The target is an ABC transporter substrate-binding protein from Inhella sp., possibly a single domain of it.

Target sequence: MKTSILRHPSLAALLLALGLGSAQAQNAWIVGQSAPLTGSNAAFGQDIRDGALAYFKSVNAQGGVAGAPIELVTLDDQNQRETAGENTTKLLQTRGLVALFGYASATLSLDAMPQAEKAGVLFFAPFS

Starting nanobody, numbered sequentially along the chain: EVQLVESGGGLVQAGGSLRLSCVASGITVEDHFMAWYRQPPGNERDWVATIGLVGTNYADSVKGRFTVSRDNAKNTLYLQMNSLEPEDTATYYCWDVNTDIWGQGTLVTVSS

Predicted structure:
């Protein structure tokens, strides 16, 4: 018959209180997107963003990935190739970015894909 | 027009605390991906912390000591800085990533 030292809740609570001190929110997995949120094709770009948000919300409600949430960052490119390229540069410099996702067209992806390849960042699901 | 105005900087002793504020206009902070950066004297601007729609991210040098948060009713982003060290001396900037607008900065000086 075993009596465990861990059967005393006050000892377990004391060990937790004496642990590493402050709890820190886990860093999120950042997924970057450039899409037309204003200007021409804005309805389509907003739909792509909202679909991705709904999916990530579902994943996050189940505990995210490895205990950390997925964070979507969508920058407005106004359906302009040059702006999508500039947005991609900014996204790739963002700390914690793990992937690029769901660019609205092959044209908007033309400047983004070479940048992602050079940075070693996965580029998912461009709409073409 | 989008504007970000930082405040709350000042002189503080090592081990002390400060809370910085970034009051926004022209955007809704709840809907934006926003960050704190700092520029130590004579150095480049360094990332400190980020707050998004669902989560927060911190640089290793501040993790456990700094907390980013926002008050949506006041449209204000906060940086709570605890256990300050002389190496935390810098001008602190608020950045709205969605609009690429920066504030003018607030100076924090941590004395030993």
């Amino acid at each position: 018959m075993k009596t465990s030292i861990l059967r005393h809740p006050s000892l377990a609570a004391l060990l937790l209180a004496l642990g590493l001190g402050s709890a820190q929110a886990q860093n999120a997995w950042i997924v970057g997107q450039s899409a037309p949120l204003t200007g021409s094709n804005a309805a389509f770009g907003q739909d792509i963003r909202d679909g991705a948000l709904a999916y990530f919300k579902s994943v996050n409600a189940q505990g995210g990935v490895a205990g950390a949430p997925i964070e979507l960052v969508t920058l407005d490119d106004q359906n302009q190739r040059e702006t999508a390229g500039e947005n991609t540069t900014k996204l790739l410099q963002t700390r914690g970015l793990v992937a690029l996702f769901g660019y609205a067209s092959a044209t908007l992806s033309l400047d983004a894909m070479p940048q992602a390849e050079k940075a070693g960042v996965l580029f998912f699901a461009p709409f073409s | 027009e989008v504007q970000l105005v930082e405040s709350g900087g000042g002189l503080v002793q090592a081990g002390g605390s400060l809370r910085l504020s970034c009051v926004a206009s022209g955007i809704t902070v709840e809907d934006h991906f926003m960050a704190w950066y700092r520029q130590p004297p004579g150095n480049e601007r360094d990332w400190v912390a980020t707050i998004g729609l669902v989560g927060t991210n911190y640089a290793d040098s501040v993790k456990g000591r700094f907390t980013v948060s926002r008050d949506n009713a006041k449209n204000t982003l906060y940086l709570q800085m605890n256990s300050l060290e002389p190496e935390d001396t810098a001008t602190y900037y608020c950045w709205d990533v969605n609009t690429d607008i920066w504030g003018q900065g607030t100076l924090v000086t941590v004395s030993s």

None of these binders was made or tested, so every structure and binding effect described is a prediction.

The first mutant was N57S, in CDR2, where the binder's Asn57 lay against target Asn27 and Ala28 and hydrogen-bonded to the Ala28 backbone. The thing to know about N57S is that it was predicted to weaken the interaction. Serine kept the hydrogen bond and the Asn27 contact but no longer packed against Ala28. Farther off, binder Phe33 lost target Thr94 and binder Trp95 lost target Lys90. The shorter side chain probably covered this loop less well in this setting, and the starting sequence remained the working design.

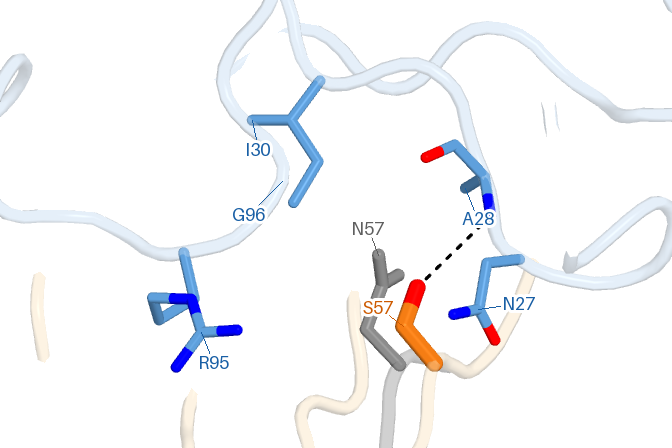
N57S near target Asn27, Ala28 and Ile30, with the old side chain in gray, the new one in orange and target residues in blue. Each close-up shows one of several predicted models, with close polar atoms joined by dashes; only those that persist from model to model count as bonds in the text.

V97L changed a CDR3 valine that rested on target Lys90. This mutant was compared with the working design, and its predicted binding was judged better. Leucine held on to Lys90 and also reached target Leu75, although binder Trp95 lost its own Lys90 contact. The extra carbon probably let the side chain bridge between the target's helix and strand, burying more nonpolar surface. V97L was carried forward.

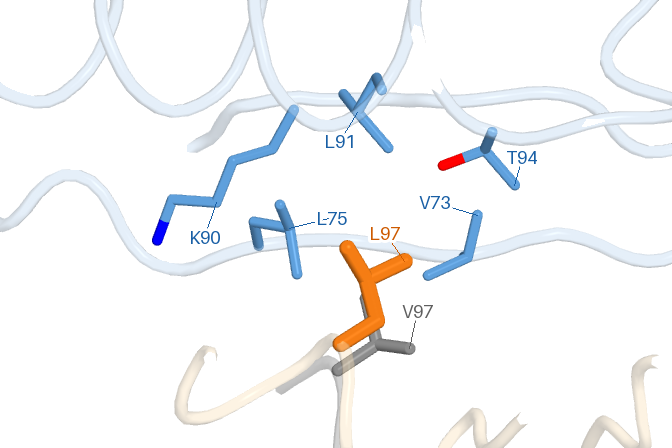
V97L with target Val73, Leu75, Lys90, Leu91 and Thr94.

N57S then came up on the Leu97 background, with Asn57 still touching target Asn27 and Ala28. When it was introduced into the working design, predicted binding declined. Serine again kept the hydrogen bond and gave up the packing on Ala28. Nothing was lost elsewhere this time, which pointed to that small local contact as the cost.

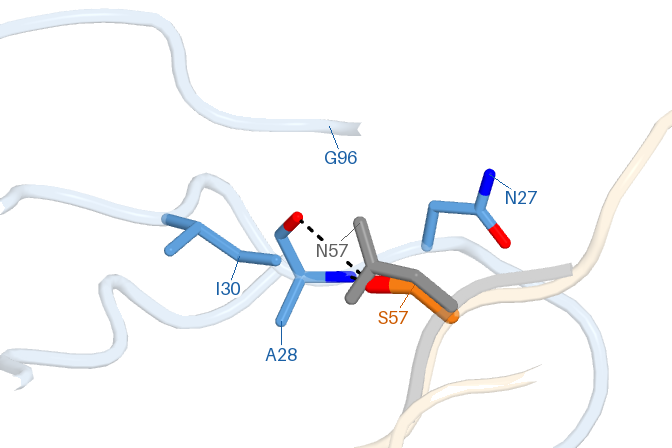
N57S on the Leu97 background, beside target Asn27, Ala28 and Ile30.

The next mutant combined N57R, Y58D, L97G and D100V. In CDR2, Asn57 sat on target Asn27 and Ala28, and the Tyr58 backbone bonded to Asn27. In CDR3, Leu97 touched target Leu75 and Lys90, and Asp100 also leaned on Lys90. Placed in the working design, these substitutions shifted predicted binding very unfavorably. No reliable bound arrangement emerged. Removing the leucine side chain and an acid next to a lysine could both have hurt, but the four effects could not be separated.

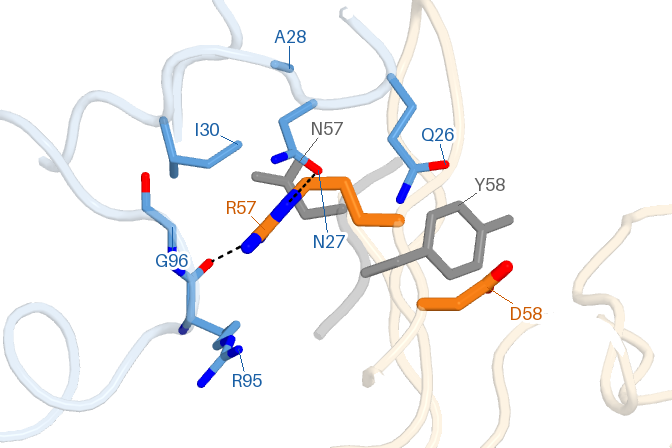
N57R and Y58D near target Gln26, Asn27, Ala28 and Ile30.

N57Y, Y58H, L97F and N98D altered the same two CDR2 residues on the target's Asn27 loop, the leucine between target Leu75 and Lys90, and Asn98, which only grazed Leu75. Against the working design, this mutant likely lost on binding, and by a wide margin. It could not be placed on the target with confidence. Aromatic rings at 57 and 97 may have been too bulky, though neither was tried alone.

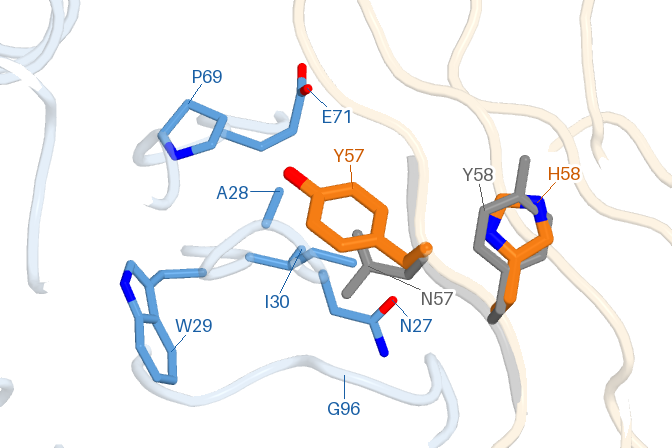
N57Y and Y58H, overlaid on the earlier design's pose, near target Asn27, Ala28, Trp29 and Ile30.

F33L, G55S, N57S and N98K spanned all three CDRs. Phe33, in CDR1, covered target Ile30, Glu71, Val73 and Thr94, and the Gly55 backbone bonded to Glu71. Asn57 lay on target Asn27 and Ala28, while Asn98 brushed Leu75. The computed verdict was a large gain, and this became the working design.

Leu33 touched only the nonpolar Ile30 and Val73. Ser55 kept the backbone bond to Glu71 and added a side-chain bond, as suits a hydroxyl beside a carboxylate. Lys98 packed against Leu75 and bonded through its backbone to Lys90, while Ser57 gave up the Ala28 packing as before. Elsewhere, binder Trp95 gained target Thr94, Leu97 gained Val73, and framework Lys63 bonded to the target's Ala25 backbone. The new polar contacts and a reseated CDR3 plausibly explained the gain, but no single substitution could be credited. Having lost twice alone, Ser57 may simply have been a passenger.

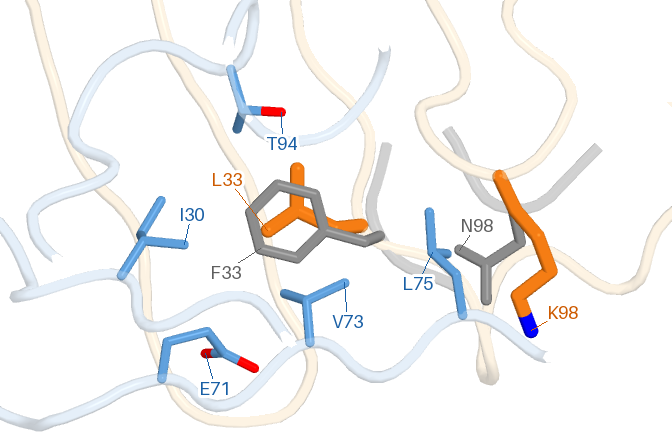
F33L and N98K with target Ile30, Glu71, Val73, Leu75 and Thr94.

T50F replaced a CDR2 threonine that only just reached target Ile30. This substitution was predicted to weaken the interaction severely. The ring did pack against target Ile30, Thr94 and Arg95, but binder Leu33 lost Ile30, Trp95 lost Thr94, and Lys63 lost its bond to Ala25. It seemed to act as a wedge, making its own contacts at the expense of better ones.

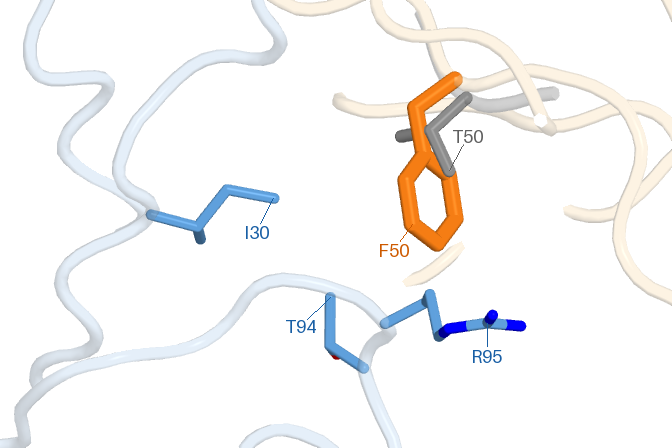
T50F among target Ile30, Thr94 and Arg95.

G52Y, L53Q, Y58E and L97Y came together. Gly52 sat at the margin of target Glu71, the backbones of Leu53 and Tyr58 bonded to Glu71 and Asn27 respectively, and Leu97 now nestled among target Val73, Lys90 and Leu91. Compared with the working design, the mutant was judged far worse in predicted binding. The modelling found no convincing complex. Tyrosine could have crowded either the glycine site or the largely nonpolar niche around 97.

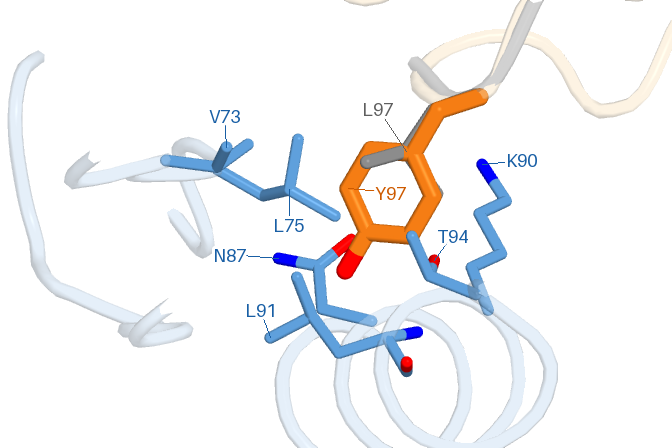
L97Y, overlaid on the earlier design's pose, with target Val73, Leu75, Lys90 and Leu91.

S55G, S57G, W95R and L97S involved the serines bonded to target Glu71 and Ala28, the CDR3 tryptophan lying on target Gln93 and Thr94, and the leucine in its niche. When these entered the working design, predicted binding fell steeply. The position of the binder became uncertain. Two hydroxyls and two hydrophobic side chains had gone at once, and the arginine may have been unwelcome near the target's own Lys90 and Arg95.

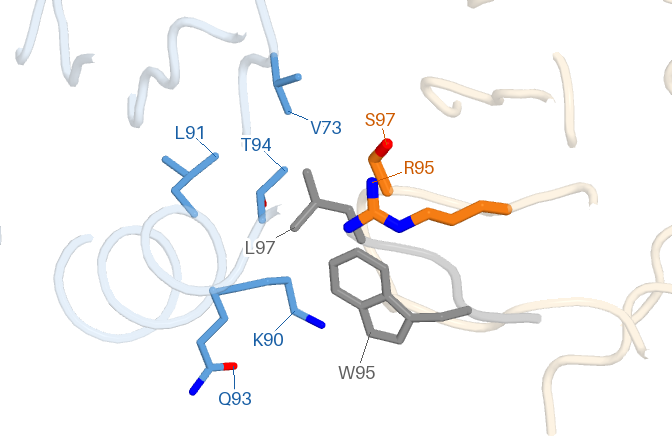
L97S and W95R near target Val73, Lys90, Leu91, Gln93 and Thr94.

In the mutant with T56V, Y58M, W95T and K98E, the original Thr56 had skimmed target Ala28 and Tyr58 had bonded to Asn27. Trp95 had covered target Gln93 and Thr94, and Lys98 had engaged Leu75 and Lys90. The set shifted modelled binding sharply for the worse. Met58 kept the backbone bond, but Val56 and Thr95 made no lasting contact, and Glu98 lay against target Val73 instead. Binder Leu33, Val54 and Leu97 lost packing on Ile30, Glu71 and Val73 respectively. A new salt bridge from Asp100 to target Lys90 and a Leu33 contact with target Leu72 did not compensate, perhaps because CDR3 had lost too much of its grip.

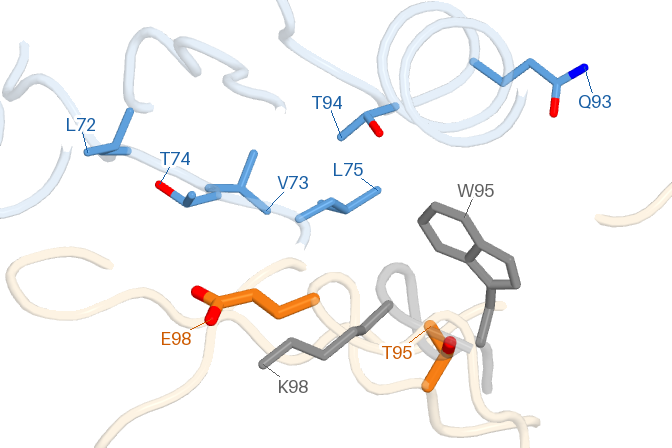
K98E and W95T with target Val73, Leu75, Gln93 and Thr94.

G52R, S55W, L97H and T99Y changed the glycine and serine beside target Glu71, the leucine on target Val73, Lys90 and Leu91, and Thr99, at the fringe of Lys90. Against the working design, this combination likely lost heavily on binding. It yielded no trustworthy binding mode. Three small residues had become large ones and the leucine had turned polar, so either crowding or poorer burial could have been responsible.

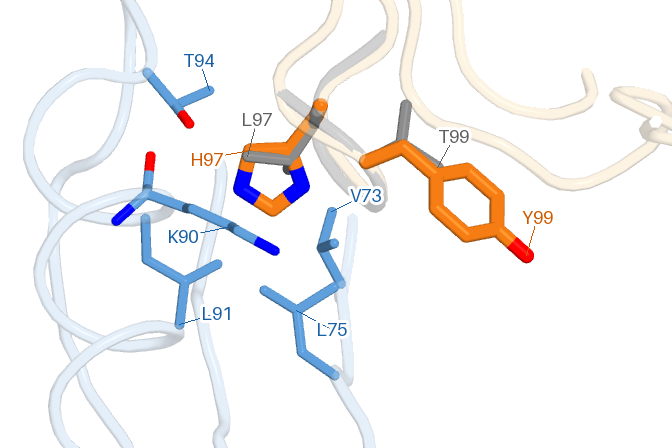
L97H and T99Y, overlaid on the earlier design's pose, near target Val73, Leu75, Lys90 and Leu91.

L53P, S57N, L97I and K98N altered the residue whose backbone bonded to target Glu71, the serine on the Asn27 loop, and the CDR3 pair spanning target Val73, Leu75, Lys90 and Leu91. The predicted verdict was a loss. Asn57 recovered the Ala28 packing, but Pro53, which has no amide hydrogen to donate, lost the Glu71 bond. Ile97 and Asn98 made only glancing contacts, while binder Trp95 lost Thr94 and Asp100 lost a hydrogen bond to target Gln93. Loosening both loops apparently outweighed anything regained at 57.

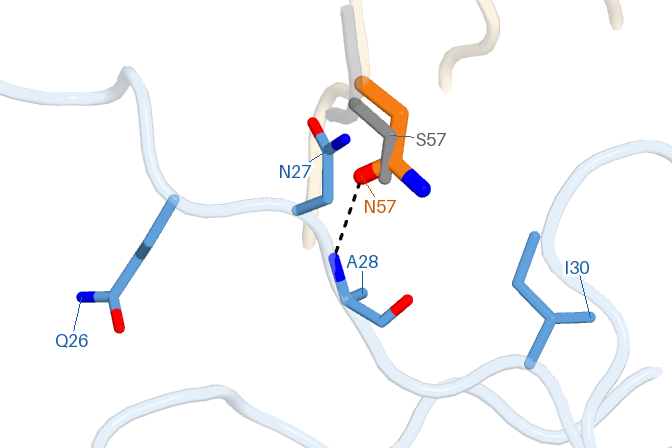
S57N beside target Gln26, Asn27, Ala28 and Ile30.

L33G, T50I, S57G and L97I followed. Leu33 had rested on target Ile30 and Val73, with Thr50 just reaching Ile30. Ser57 had held the Asn27 loop, and Leu97 had filled its niche. Together the substitutions were predicted to weaken the interaction greatly. The nanobody adopted a different pose, with Ile50 and Ile97 against target Asp50, and Ile97 also on the target's Leu53. Gly33 scarcely reached Asp50 and Gly57 had no stable partner. Stripping the side chains from 33 and 57 may have left too little to hold the original site.

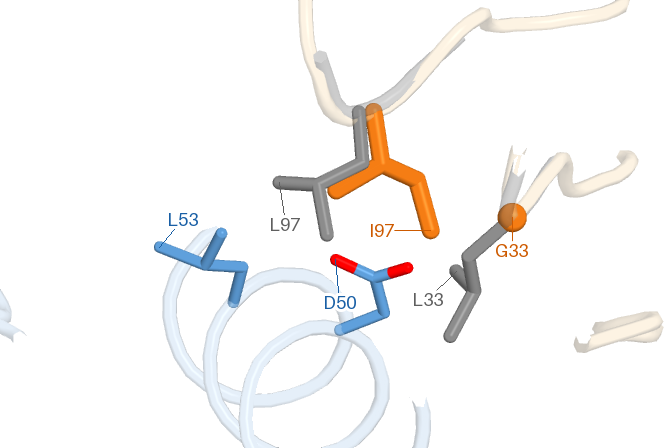
L97I and L33G, with the old binder overlaid on the new pose, near target Asp50 and Leu53.

The next substitutions were G52W, K98G, T99V and D100R. Gly52 and Thr99 were marginal contacts of target Glu71 and Lys90. Lys98 engaged target Leu75 and Lys90, and Asp100 lay on Lys90 while bonding to Gln93. Set beside the working design, this mutant was judged much worse in computed binding. No dependable complex was obtained. Arginine next to target Lys90 could have been repelled, and tryptophan may not have fitted at 52, but neither effect was isolated.

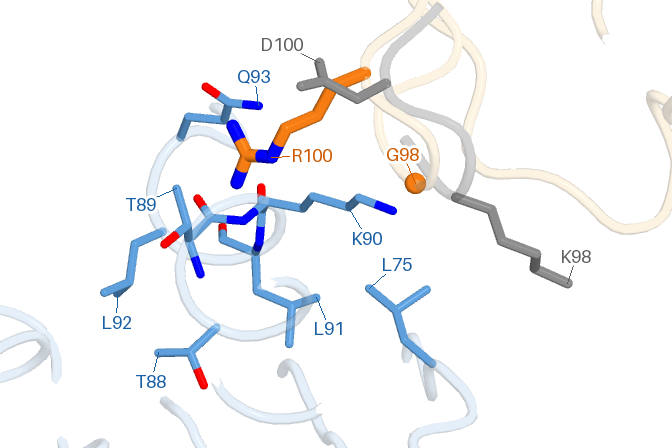
D100R and K98G, overlaid on the earlier design's pose, with target Leu75, Lys90, Leu91 and Gln93.

Y58H was tried alone, at the tyrosine whose backbone bonded to target Asn27. When it was introduced into the working design, predicted binding held about steady. Histidine made the same bond, as expected for a main-chain contact. That made it an unlikely sole culprit in the earlier mutant containing it. The working design kept Tyr58.

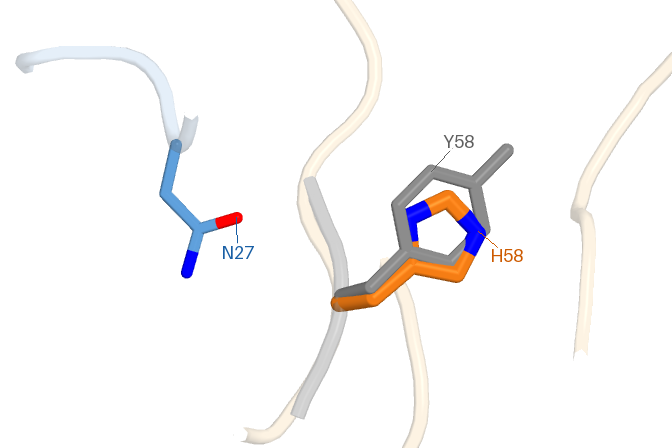
Y58H next to target Asn27.

L97I on its own swapped the leucine on target Val73, Lys90 and Leu91 for its isomer. Placed in the working design, it shifted predicted binding unfavorably. Isoleucine kept those partners and added Thr94, yet binder Trp95 lost Thr94, and the bonds from Asp100 to Gln93 and from Lys63 to Ala25 disappeared. Branching close to the backbone may have disturbed the seating of CDR3, which would also fit valine having done less well than leucine.

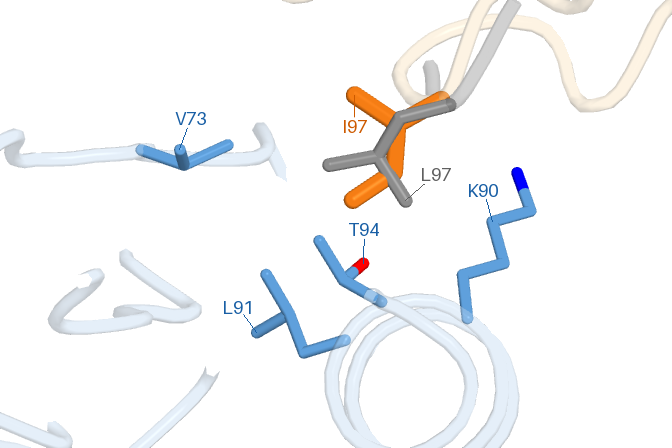
L97I with target Val73, Lys90, Leu91 and Thr94.

Y58A cut away the ring of the residue whose main chain held target Asn27. Against the working design, it likely tied on binding. Alanine preserved the backbone bond, and binder Lys63 picked up a hydrogen bond to Asn27. The ring appeared to contribute little, and the substitution was not carried forward.

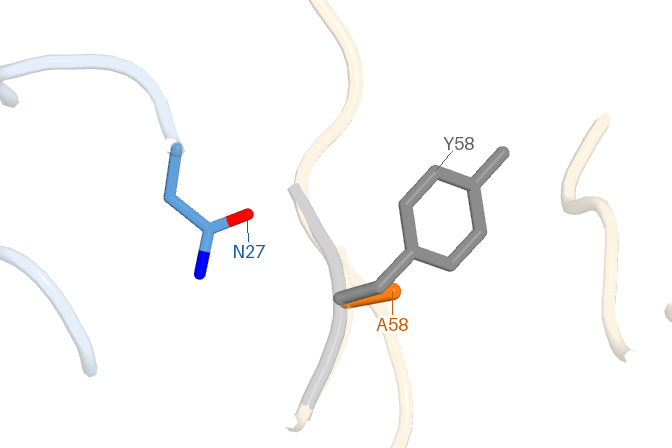
Y58A next to target Asn27.

The best design overall therefore carried F33L, G55S, N57S, V97L and N98K. It was predicted to bind far better than the starting nanobody, with a confidently modelled interface.

Final sequence: EVQLVESGGGLVQAGGSLRLSCVASGITVEDHLMAWYRQPPGNERDWVATIGLVSTSYADSVKGRFTVSRDNAKNTLYLQMNSLEPEDTATYYCWDLKTDIWGQGTLVTVSS

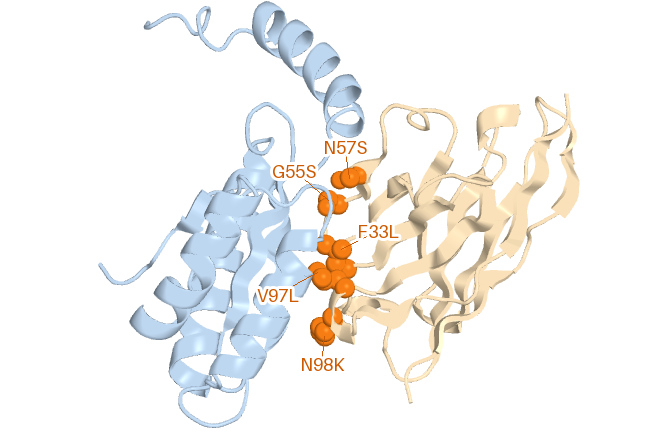
The final complex, with the target in pale blue, the binder in pale orange and the side chains that differ from the start as orange spheres.

The predictions favored a binder that covered the target's nonpolar strand residues and the neighboring helix while hydrogen-bonding to Glu71 and the Asn27 loop. The clearest preference was for leucine at binder position 97, against target Val73, Lys90 and Leu91, where it beat both valine and isoleucine. Around it, the best design had an aliphatic Leu33 on Ile30 and Val73, a broad Trp95 on Gln93 and Thr94, a long Lys98 on Leu75, an acidic Asp100 by Lys90 and Gln93, and framework Trp47 on Arg95. None of those five was tested alone.

In CDR2, the favored arrangement had the backbones of residues 53 to 55 bonded to target Glu71, helped by a small hydroxyl at 55. Position 57 held the Ala28 backbone with a small polar side chain, and asparagine beat serine in both direct comparisons, although the best design carried serine. Position 58 worked through its main chain and accepted histidine or alanine.

The predictions argued most directly against a bulky ring at 50 and β-branching at 97. Large residues at 52, proline at 53, replacement of Trp95 or Asp100, and glycine, polar or aromatic residues at 97 appeared only in losing combinations, so the case against each was weaker. Added contacts were not favored when they came at the cost of those already holding the interface.